Client: The target is a type II toxin-antitoxin system RelE/ParE family toxin.
Target sequence: MSQIRYNNTTNWKIIYFSESVQQEILVMPAGFLARYLRYSDRMEVFGPDLGMPHTRAMGEGLFELRLKATEGIARVFYCTVDGKKIVVLHQFIKKTGKTPSREFETARRRMREVKKNANTQRT
Starting nanobody, numbered straight along the chain: QVQLQESGGGLVQAGGSLRLSCAASGTIEDIILDGWYRQAPGKQREWVAGILGDGRTIYADFVKGRFTISRDNAKNTVFLQMNSLKPEDTAVYYCNRVFDVGGEPKQPWGKGTQVTVSS

Predicted starting complex, target first:
């Protein structure tokens, strides 16, 4: 499947909080990985908020990507920084129906770190 | 239905090179990601390199320019050229191909090929 991009120099860019986060994403089971990659391609064109049920804006620039597959449910948290950059912060695979509060706290802590660093660096 | 076969592993001295191949048994369309992964004894499997359906390549930081992933669609084969090998590259290397069949993602894995780098 090919997708035509209208203007690559103005597209959103997806980056990762750390190599560890990127590793965790790329070792996800197929259903999650395939869906992650399809949604990330859409985010590069359309930005961070693809709308429910795929993404949820959680306030303060934090977003949640919802991955539902035969393997179960996974969540990917990300935020935005200036310059059309989407920063992938944290992922986890749900074992139960509720997201543990520690997963949200990890994502929020990493978002604060990313935004603090962006404010002290030139684009 | 699609099966993957890795080849090209073996024993090599540090600083040497190997070229891994991953041949597919059938036609693959709508490729999402082709990837190489590795797993050393006592460690978790880690991603090494990927090539997206559109040809963009991505690499784990530890590769540091030493490995190159490529794809030959005519031969249904994905390659990993490994140069400047180090003892810490010793692992079983697995290829993985993620593709759609009628909107359903498939992810066959190969059985792996051993790479051993001696000092």
């Amino acid at each position: 499947m090919s997708q035509i991009r209208y203007n690559n120099t103005t597209n959103w860019k997806i980056i990762y909080f750390s190599e560890s986060v990127q590793q965790e994403i790329l070792v996800m089971p197929a259903g999650f990985l395939a869906r992650y990659l399809r949604y990330s391609d859409r985010m590069e064109v359309f930005g961070p908020d693809l709308g429910m049920p795929h993404t949820r804006a959680m306030g303060e620039g934090l977003f949640e990507l919802r991955l539902k597959a035969t393997e179960g449910i996974a969540r990917v948290f990300y935020c935005t920084v200036d310059g059309k950059k989407i920063v992938v912060l944290h992922q986890f695979i749900k074992k139960t129906g509720k997201t543990p509060s520690r997963e949200f706290e990890t994502a929020r802590r990493r978002m604060r770190e990313v935004k603090k660093n962006a404010n002290t660096q030139r684009t | 239905q699609v099966q993957l076969q890795e080849s090209g592993g073996g024993l090599v001295q540090a600083g040497g090179s190997l070229r891994l191949s991953c041949a597919a048994s059938g036609t693959i369309e709508d490729i999402i990601l082709d990837g190489w992964y590795r797993q050393a004894p006592g460690k978790q499997r880690e991603w090494v390199a990927g090539i997206l359906g559109d040809g963009r390549t991505i690499y784990a930081d530890f590769v540091k320019g030493r490995f190159t992933i490529s794809r030959d669609n005519a031969k249904n084969t994905v390659f990993l050229q490994m140069n400047s090998l180090k003892p810490e590259d010793t692992a079983v290397y697995y290829c993985n191909r993620v593709f759609d069949v009628g909107g359903e993602p498939k992810q066959p894995w190969g059985k792996g090929t051993q790479v051993t780098v001696s000092s």
Everything discussed here, structures and binding outcomes alike, is a computed prediction; none of it was measured in an assay.

Client: The first round takes the starting nanobody as the template and changes leucine 33 to alanine, in the first binding loop, CDR1. Does this change favour or disfavour binding to the target?

Consultant: It is predicted to disfavour binding, and by a large margin. In the template, the binder's Leu33 packs against the target's Leu37, a greasy residue on a helix. With Ala33 the model no longer settles on a confident way of docking. A likely reason is size: alanine keeps only a stub of the leucine side chain, too little to fill the same space against Leu37. The template stays as it was.

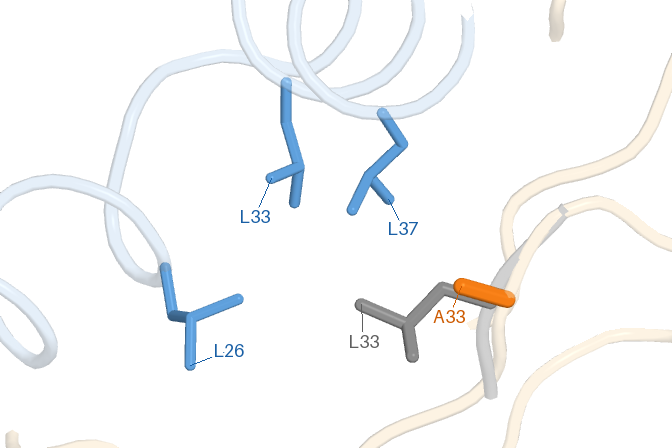
Leucine 33 to alanine, with the old side chain in gray, the new one in orange and the target's Leu26, Leu33 and Leu37 in blue. Throughout, dashed lines are the polar contacts of just the one model drawn; the discussion ignores those that don't recur across predictions.

Client: Same position, but leucine 33 to methionine. Does this variant bind the target less or more avidly than the template?

Consultant: More avidly, according to the prediction; the gain is plain. Met33 still packs on the target's Leu37, as Leu33 did. Elsewhere, the binder's Trp47 gives up its packing on the target's Gln23, so the gain comes despite a small loss. Methionine is also hydrophobic, but longer and more flexible than leucine, which may let it suit this greasy patch better. The template now carries Met33.

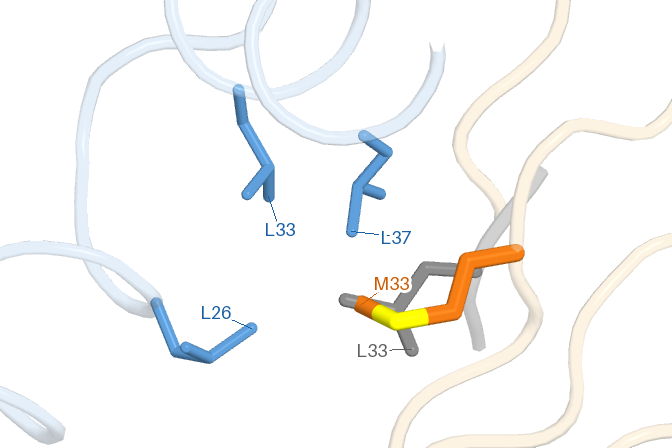
Leucine 33 to methionine, shown with the target's Leu26, Leu33 and Leu37.

Client: Next door in CDR1, isoleucine 32 to leucine. Up, down, or flat: binding after this change?

Consultant: Flat, as modelled. Ile32 packs on the target's Ala34, Leu37 and Arg38, and Leu32 packs on the same three. The two side chains are equally greasy and nearly equal in bulk, differing only in where they branch, which probably explains why little changes. The template keeps Ile32.

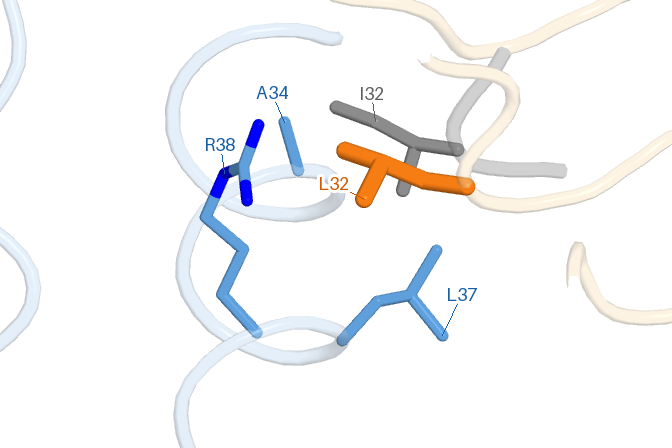
Isoleucine 32 to leucine, shown with the target's Ala34, Leu37 and Arg38.

Client: And isoleucine 32 to valine? Does that make this a weaker binder of the target?

Consultant: Not weaker, just equivalent, by the prediction. Val32 still packs on the target's Ala34 and Leu37 but no longer reaches Arg38. Since losing that contact costs nothing visible, the greasy contact with Ala34 and Leu37 is probably the part that counts. Ile32 stays in the template.

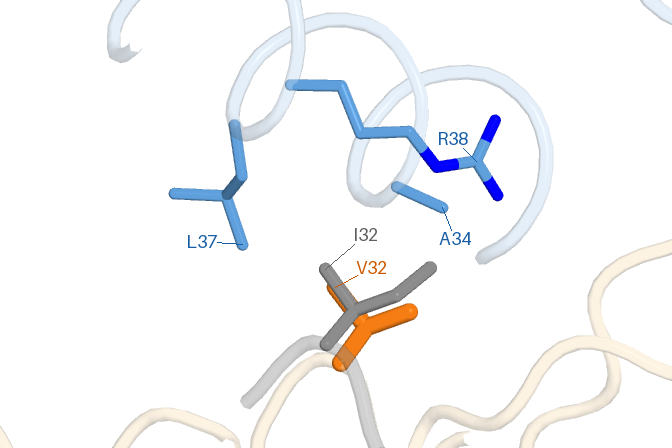
Isoleucine 32 to valine, shown with the target's Ala34, Leu37 and Arg38.

Client: Now the third binding loop, CDR3: lysine 106 to isoleucine. Does it favour or disfavour binding?

Consultant: It is expected to disfavour binding; the loss is plain, though not among the largest. Lys106 only grazes the target's Ala30, and Ile106 does just the same, so the contacts don't explain the result. What does change is that a charged, water-loving side chain becomes a greasy one, and that may matter in ways the contacts miss. Lys106 stays.

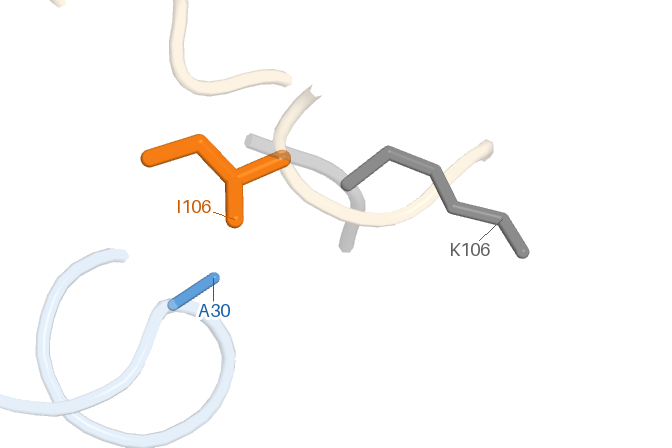
Lysine 106 to isoleucine, shown with the target's Ala30.

Client: In the second binding loop, CDR2, arginine 56 to glutamate. Does this variant bind less or more avidly than the template?

Consultant: Equally avidly, as predicted, which is surprising on charge alone. Arg56 forms salt bridges with the target's Asp41 and Glu44. Glu56 puts a negative charge near those same two acids, where repulsion would be expected. The contacts don't account for the flat result; perhaps this spot simply contributes little to the predicted binding. The template keeps Arg56.

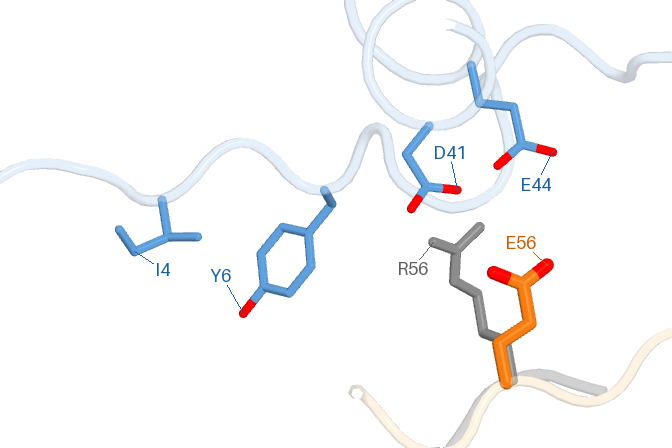
Arginine 56 to glutamate, shown with the target's Ile4, Tyr6, Asp41 and Glu44.

Client: Also in CDR2, isoleucine 58 to phenylalanine. Up, down, or flat?

Consultant: Down, and steeply, in the prediction. Ile58 makes only slight contact with the target's Leu26, yet Phe58 goes with a shifted pose in which it has no lasting contact with the target at all. The damage reaches its neighbours: Tyr37 loses its hydrogen bond to the backbone of the target's Leu26, and Trp47 loses both its packing on Gln22 and its backbone hydrogen bond to Gln23. The bulkier aromatic ring probably doesn't fit in the space isoleucine occupies. The template keeps Ile58.

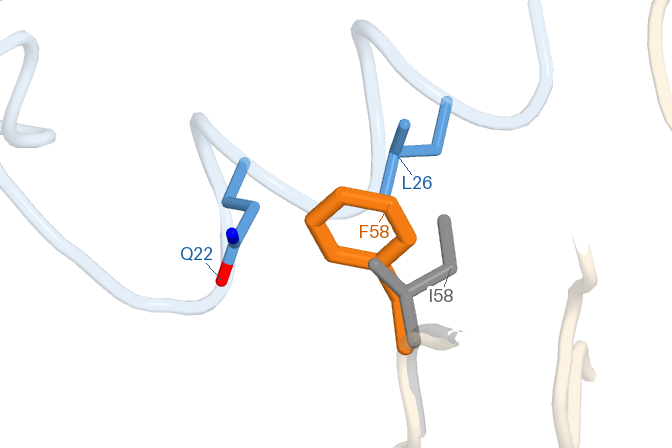
Isoleucine 58 to phenylalanine, with the old binder laid onto the new pose and the target's Gln22 and Leu26 drawn.

Client: Back in CDR3, valine 98 to tyrosine. Does this change make a weaker binder of the target?

Consultant: Yes, a much weaker one, by the prediction. Val98 packs on the target's Ala34. With Tyr98 the model finds no docking arrangement it can be confident in. Tyrosine is far larger than valine and carries a polar hydroxyl, so it may be too big for this small, greasy spot. Val98 stays.

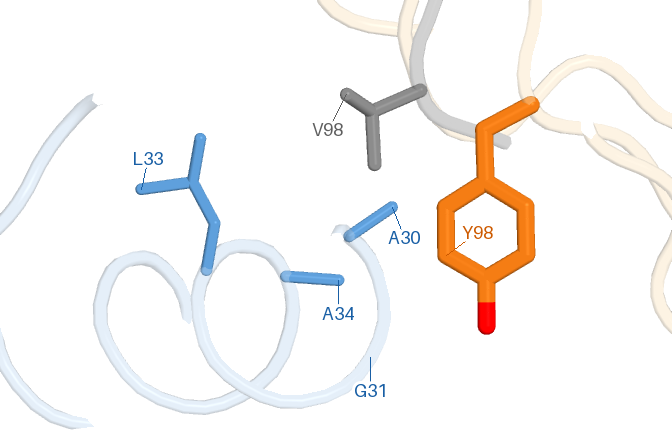
Valine 98 to tyrosine, shown with the target's Ala30, Gly31, Leu33 and Ala34.

Client: Lysine 106 again, this time to tryptophan. Does it favour or disfavour binding?

Consultant: It is predicted to disfavour binding, heavily. Lys106 has only its light touch on the target's Ala30 to lose, but with Trp106 the docking itself becomes uncertain. As with isoleucine here, the contacts give no clear cause. Both replacements remove the positive charge and add a greasy side chain, and the bulkier of the two fares worse, so size may add to the problem. Lys106 remains.

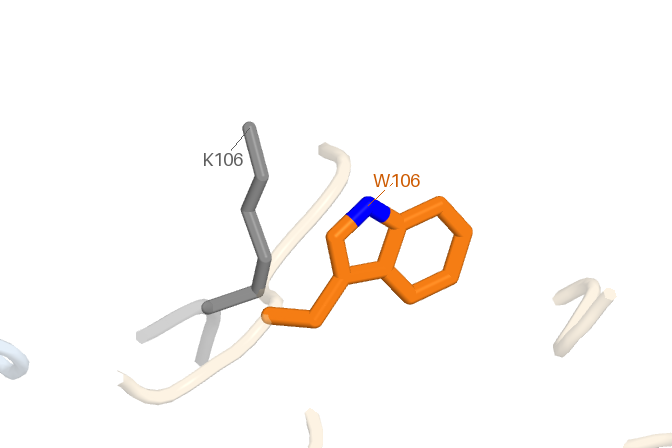
Lysine 106 to tryptophan, with no target residue close enough to be drawn.

Client: Beside it in CDR3, proline 105 to phenylalanine. Less or more avid than the template?

Consultant: Far less avid, as computed. Pro105 packs on the target's Gly31 and Ala34. Phe105 packs on Arg35 and Arg38 instead, and the whole pose shifts. Some contacts appear: Tyr37 packs on the target's Ala30, and Gln107 hydrogen-bonds to Arg35. But the binder's Met33 trades the target's Leu37 for its Leu33, and Tyr37 loses both its hydrogen bond to the backbone of Leu26 and its packing on Val27. The large ring probably forces the binder out of its better position. Pro105 stays.

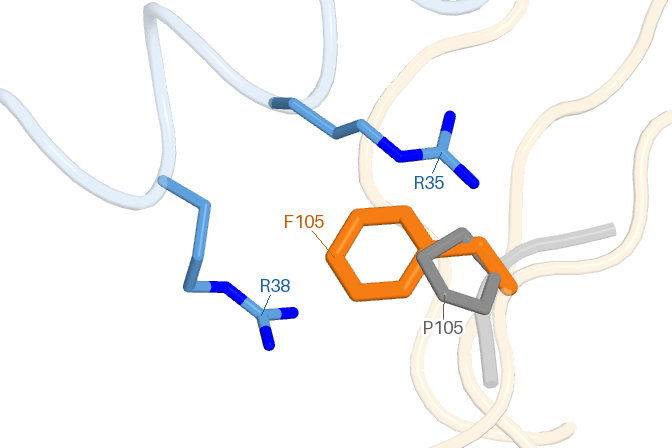
Proline 105 to phenylalanine, with the old binder laid onto the new pose and the target's Arg35 and Arg38 drawn.

Client: Still in CDR3, glutamine 107 to glutamate. Up, down, or flat?

Consultant: Down, by a large predicted margin, even though the new residue gathers contacts. Gln107 packs on the target's Ala30. Glu107 forms a salt bridge with Arg35, and packs on and hydrogen-bonds to Thr70, but it also sits near the like-charged Glu71. The pose shifts, costing Tyr37 its contacts with Leu26 and Val27, and Trp47 its packing on Gln22. The new negative charge is probably drawn to Arg35, at the expense of the established interface. The template keeps Gln107.

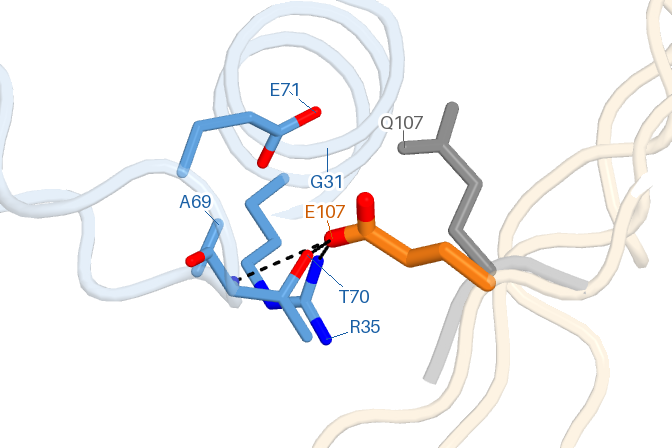
Glutamine 107 to glutamate, with the old binder laid onto the new pose and the target's Gly31, Arg35, Ala69, Thr70 and Glu71 drawn.

Client: Arginine 56 in CDR2 once more, now to threonine. Does that make a weaker binder?

Consultant: Not weaker, just equivalent, in the prediction. The salt bridges from Arg56 to the target's Asp41 and Glu44 disappear, and the shorter, uncharged Thr56 has no lasting contact to replace them. Positive, negative and neutral side chains all come out alike here, so these salt bridges probably add little overall. Arg56 stays in the template.

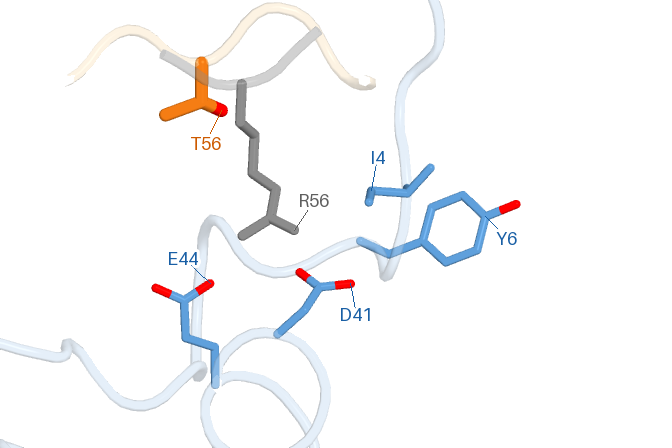
Arginine 56 to threonine, shown with the target's Ile4, Tyr6, Asp41 and Glu44.

Client: Its neighbour in CDR2, threonine 57 to valine. Favourable or unfavourable?

Consultant: Neither, as modelled. Thr57 has no lasting contact with the target, and nor does Val57. The two are similar in size, and swapping a hydroxyl for a methyl probably matters little where nothing on the target is engaged. Thr57 stays.

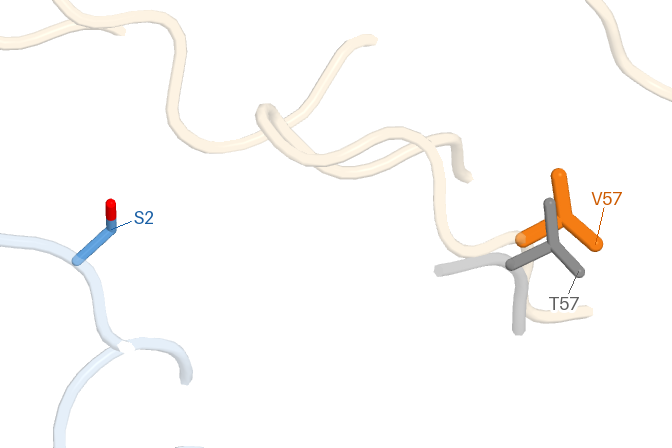
Threonine 57 to valine, shown with the target's Ser2.

Client: Returning to CDR3, proline 105 to tyrosine. Does it bind less or more avidly than the template?

Consultant: Equally avidly, by the prediction. Tyr105 keeps the packing on the target's Gly31 and Ala34, extends it to Ala30, Arg35 and Arg38, and adds a hydrogen bond to Arg38. Those extra contacts bring no net gain. Phenylalanine fails badly at this position, and tyrosine differs from it only by a hydroxyl, so that polar group may be what makes the ring tolerable beside the arginines. Pro105 stays.

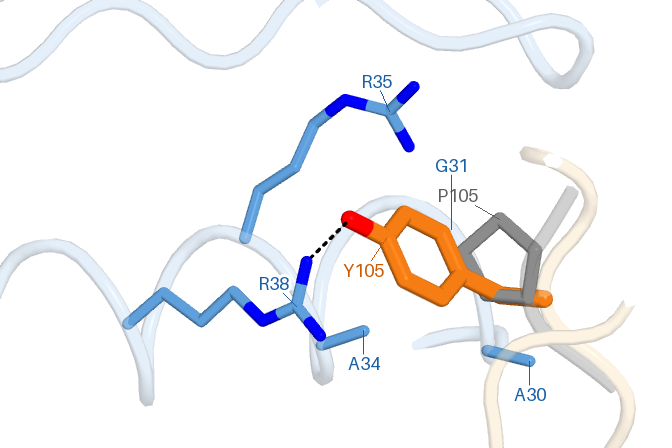
Proline 105 to tyrosine, shown with the target's Ala30, Gly31, Ala34, Arg35 and Arg38.

Client: In CDR2, leucine 52 to arginine. Up, down, or flat?

Consultant: Up, plainly, in the prediction. Leu52 makes only marginal contact with the target's Leu37. Arg52 packs on Leu37 properly and forms a salt bridge with Asp41. A long side chain with a positive end plausibly suits a spot where a greasy residue lies close to an acid. The template now carries Arg52 along with Met33.

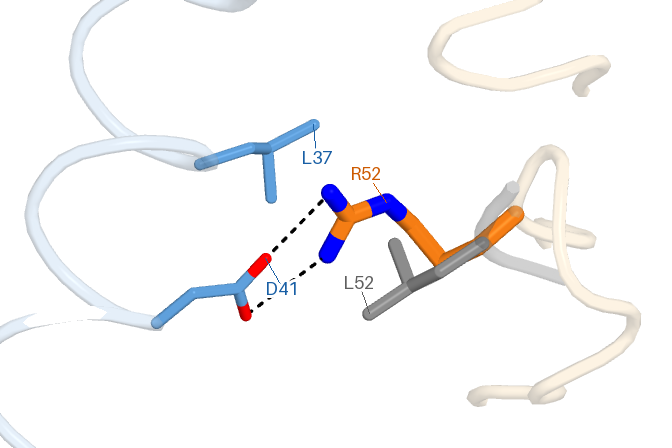
Leucine 52 to arginine, shown with the target's Leu37 and Asp41.

Client: And valine 98 in CDR3 to leucine. Does this change make a weaker binder of the target?

Consultant: Not weaker; stronger, in fact, and plainly so as predicted. In the current template Val98 only lightly touches the target's Leu33 and Ala34. Leu98 packs on both and on Ala30 as well, while Gln107 gives up its own packing on Ala30. The slightly larger greasy side chain probably fills the space better, where tyrosine appeared to overfill it. The template takes on Leu98.

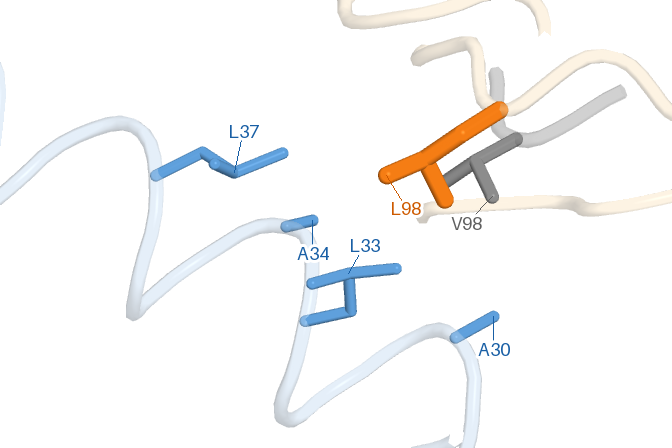
Valine 98 to leucine, shown with the target's Ala30, Leu33, Ala34 and Leu37.

Client: So which design is the overall best, and how does it compare with the start?

Consultant: The best is the template as it now stands, with methionine 33, arginine 52 and leucine 98. It is predicted to bind far better than the starting nanobody, in a confidently modelled pose. Each of the three changes improved the prediction when made alone on the template of its round.
Final sequence: QVQLQESGGGLVQAGGSLRLSCAASGTIEDIIMDGWYRQAPGKQREWVAGIRGDGRTIYADFVKGRFTISRDNAKNTVFLQMNSLKPEDTAVYYCNRLFDVGGEPKQPWGKGTQVTVSS

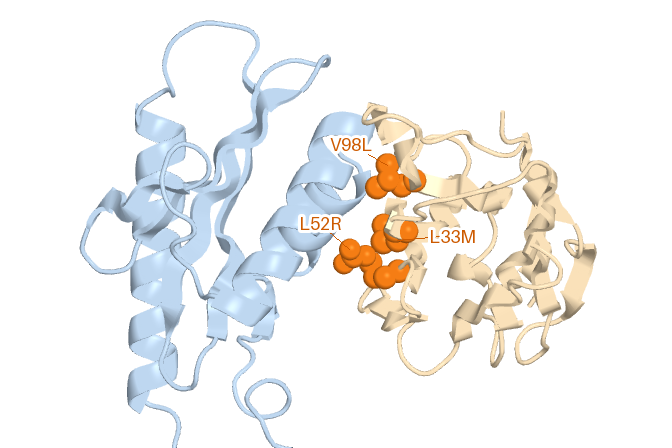
The whole final complex, with the target in pale blue, the binder in pale orange and the side chains that differ from the start as orange spheres.

Client: What does this target want from a binder?

Consultant: The predictions favour a snug, greasy centre set against the target's helices. Position 33 needs a long hydrophobic side chain: methionine beats leucine, and alanine fails. Position 98 wants a mid-sized one: leucine beats valine, and tyrosine fails. Position 32 accepts isoleucine, leucine or valine alike, facing Ala34 and Leu37.

Charge helps selectively. Arginine 52 pairs with Asp41 while packing on Leu37, and is favoured over leucine. At position 56, arginine, glutamate and threonine come out equal, so a salt bridge in the model is no guarantee of a gain.

Around that centre, the predictions advise against disturbing the pose. Phenylalanine at 58 or 105 and glutamate at 107 each go with a shifted pose and a large loss, even where new contacts form. Proline or tyrosine suits 105. Lysine is the best residue tried at 106, for reasons the contacts leave open. Position 57 tolerates both threonine and valine.

Tyr37 and Trp47, in the framework, hold the target's helix around Gln22 to Val27. Neither was varied, but the poses that lose their contacts fare badly, so keeping them is the cautious choice.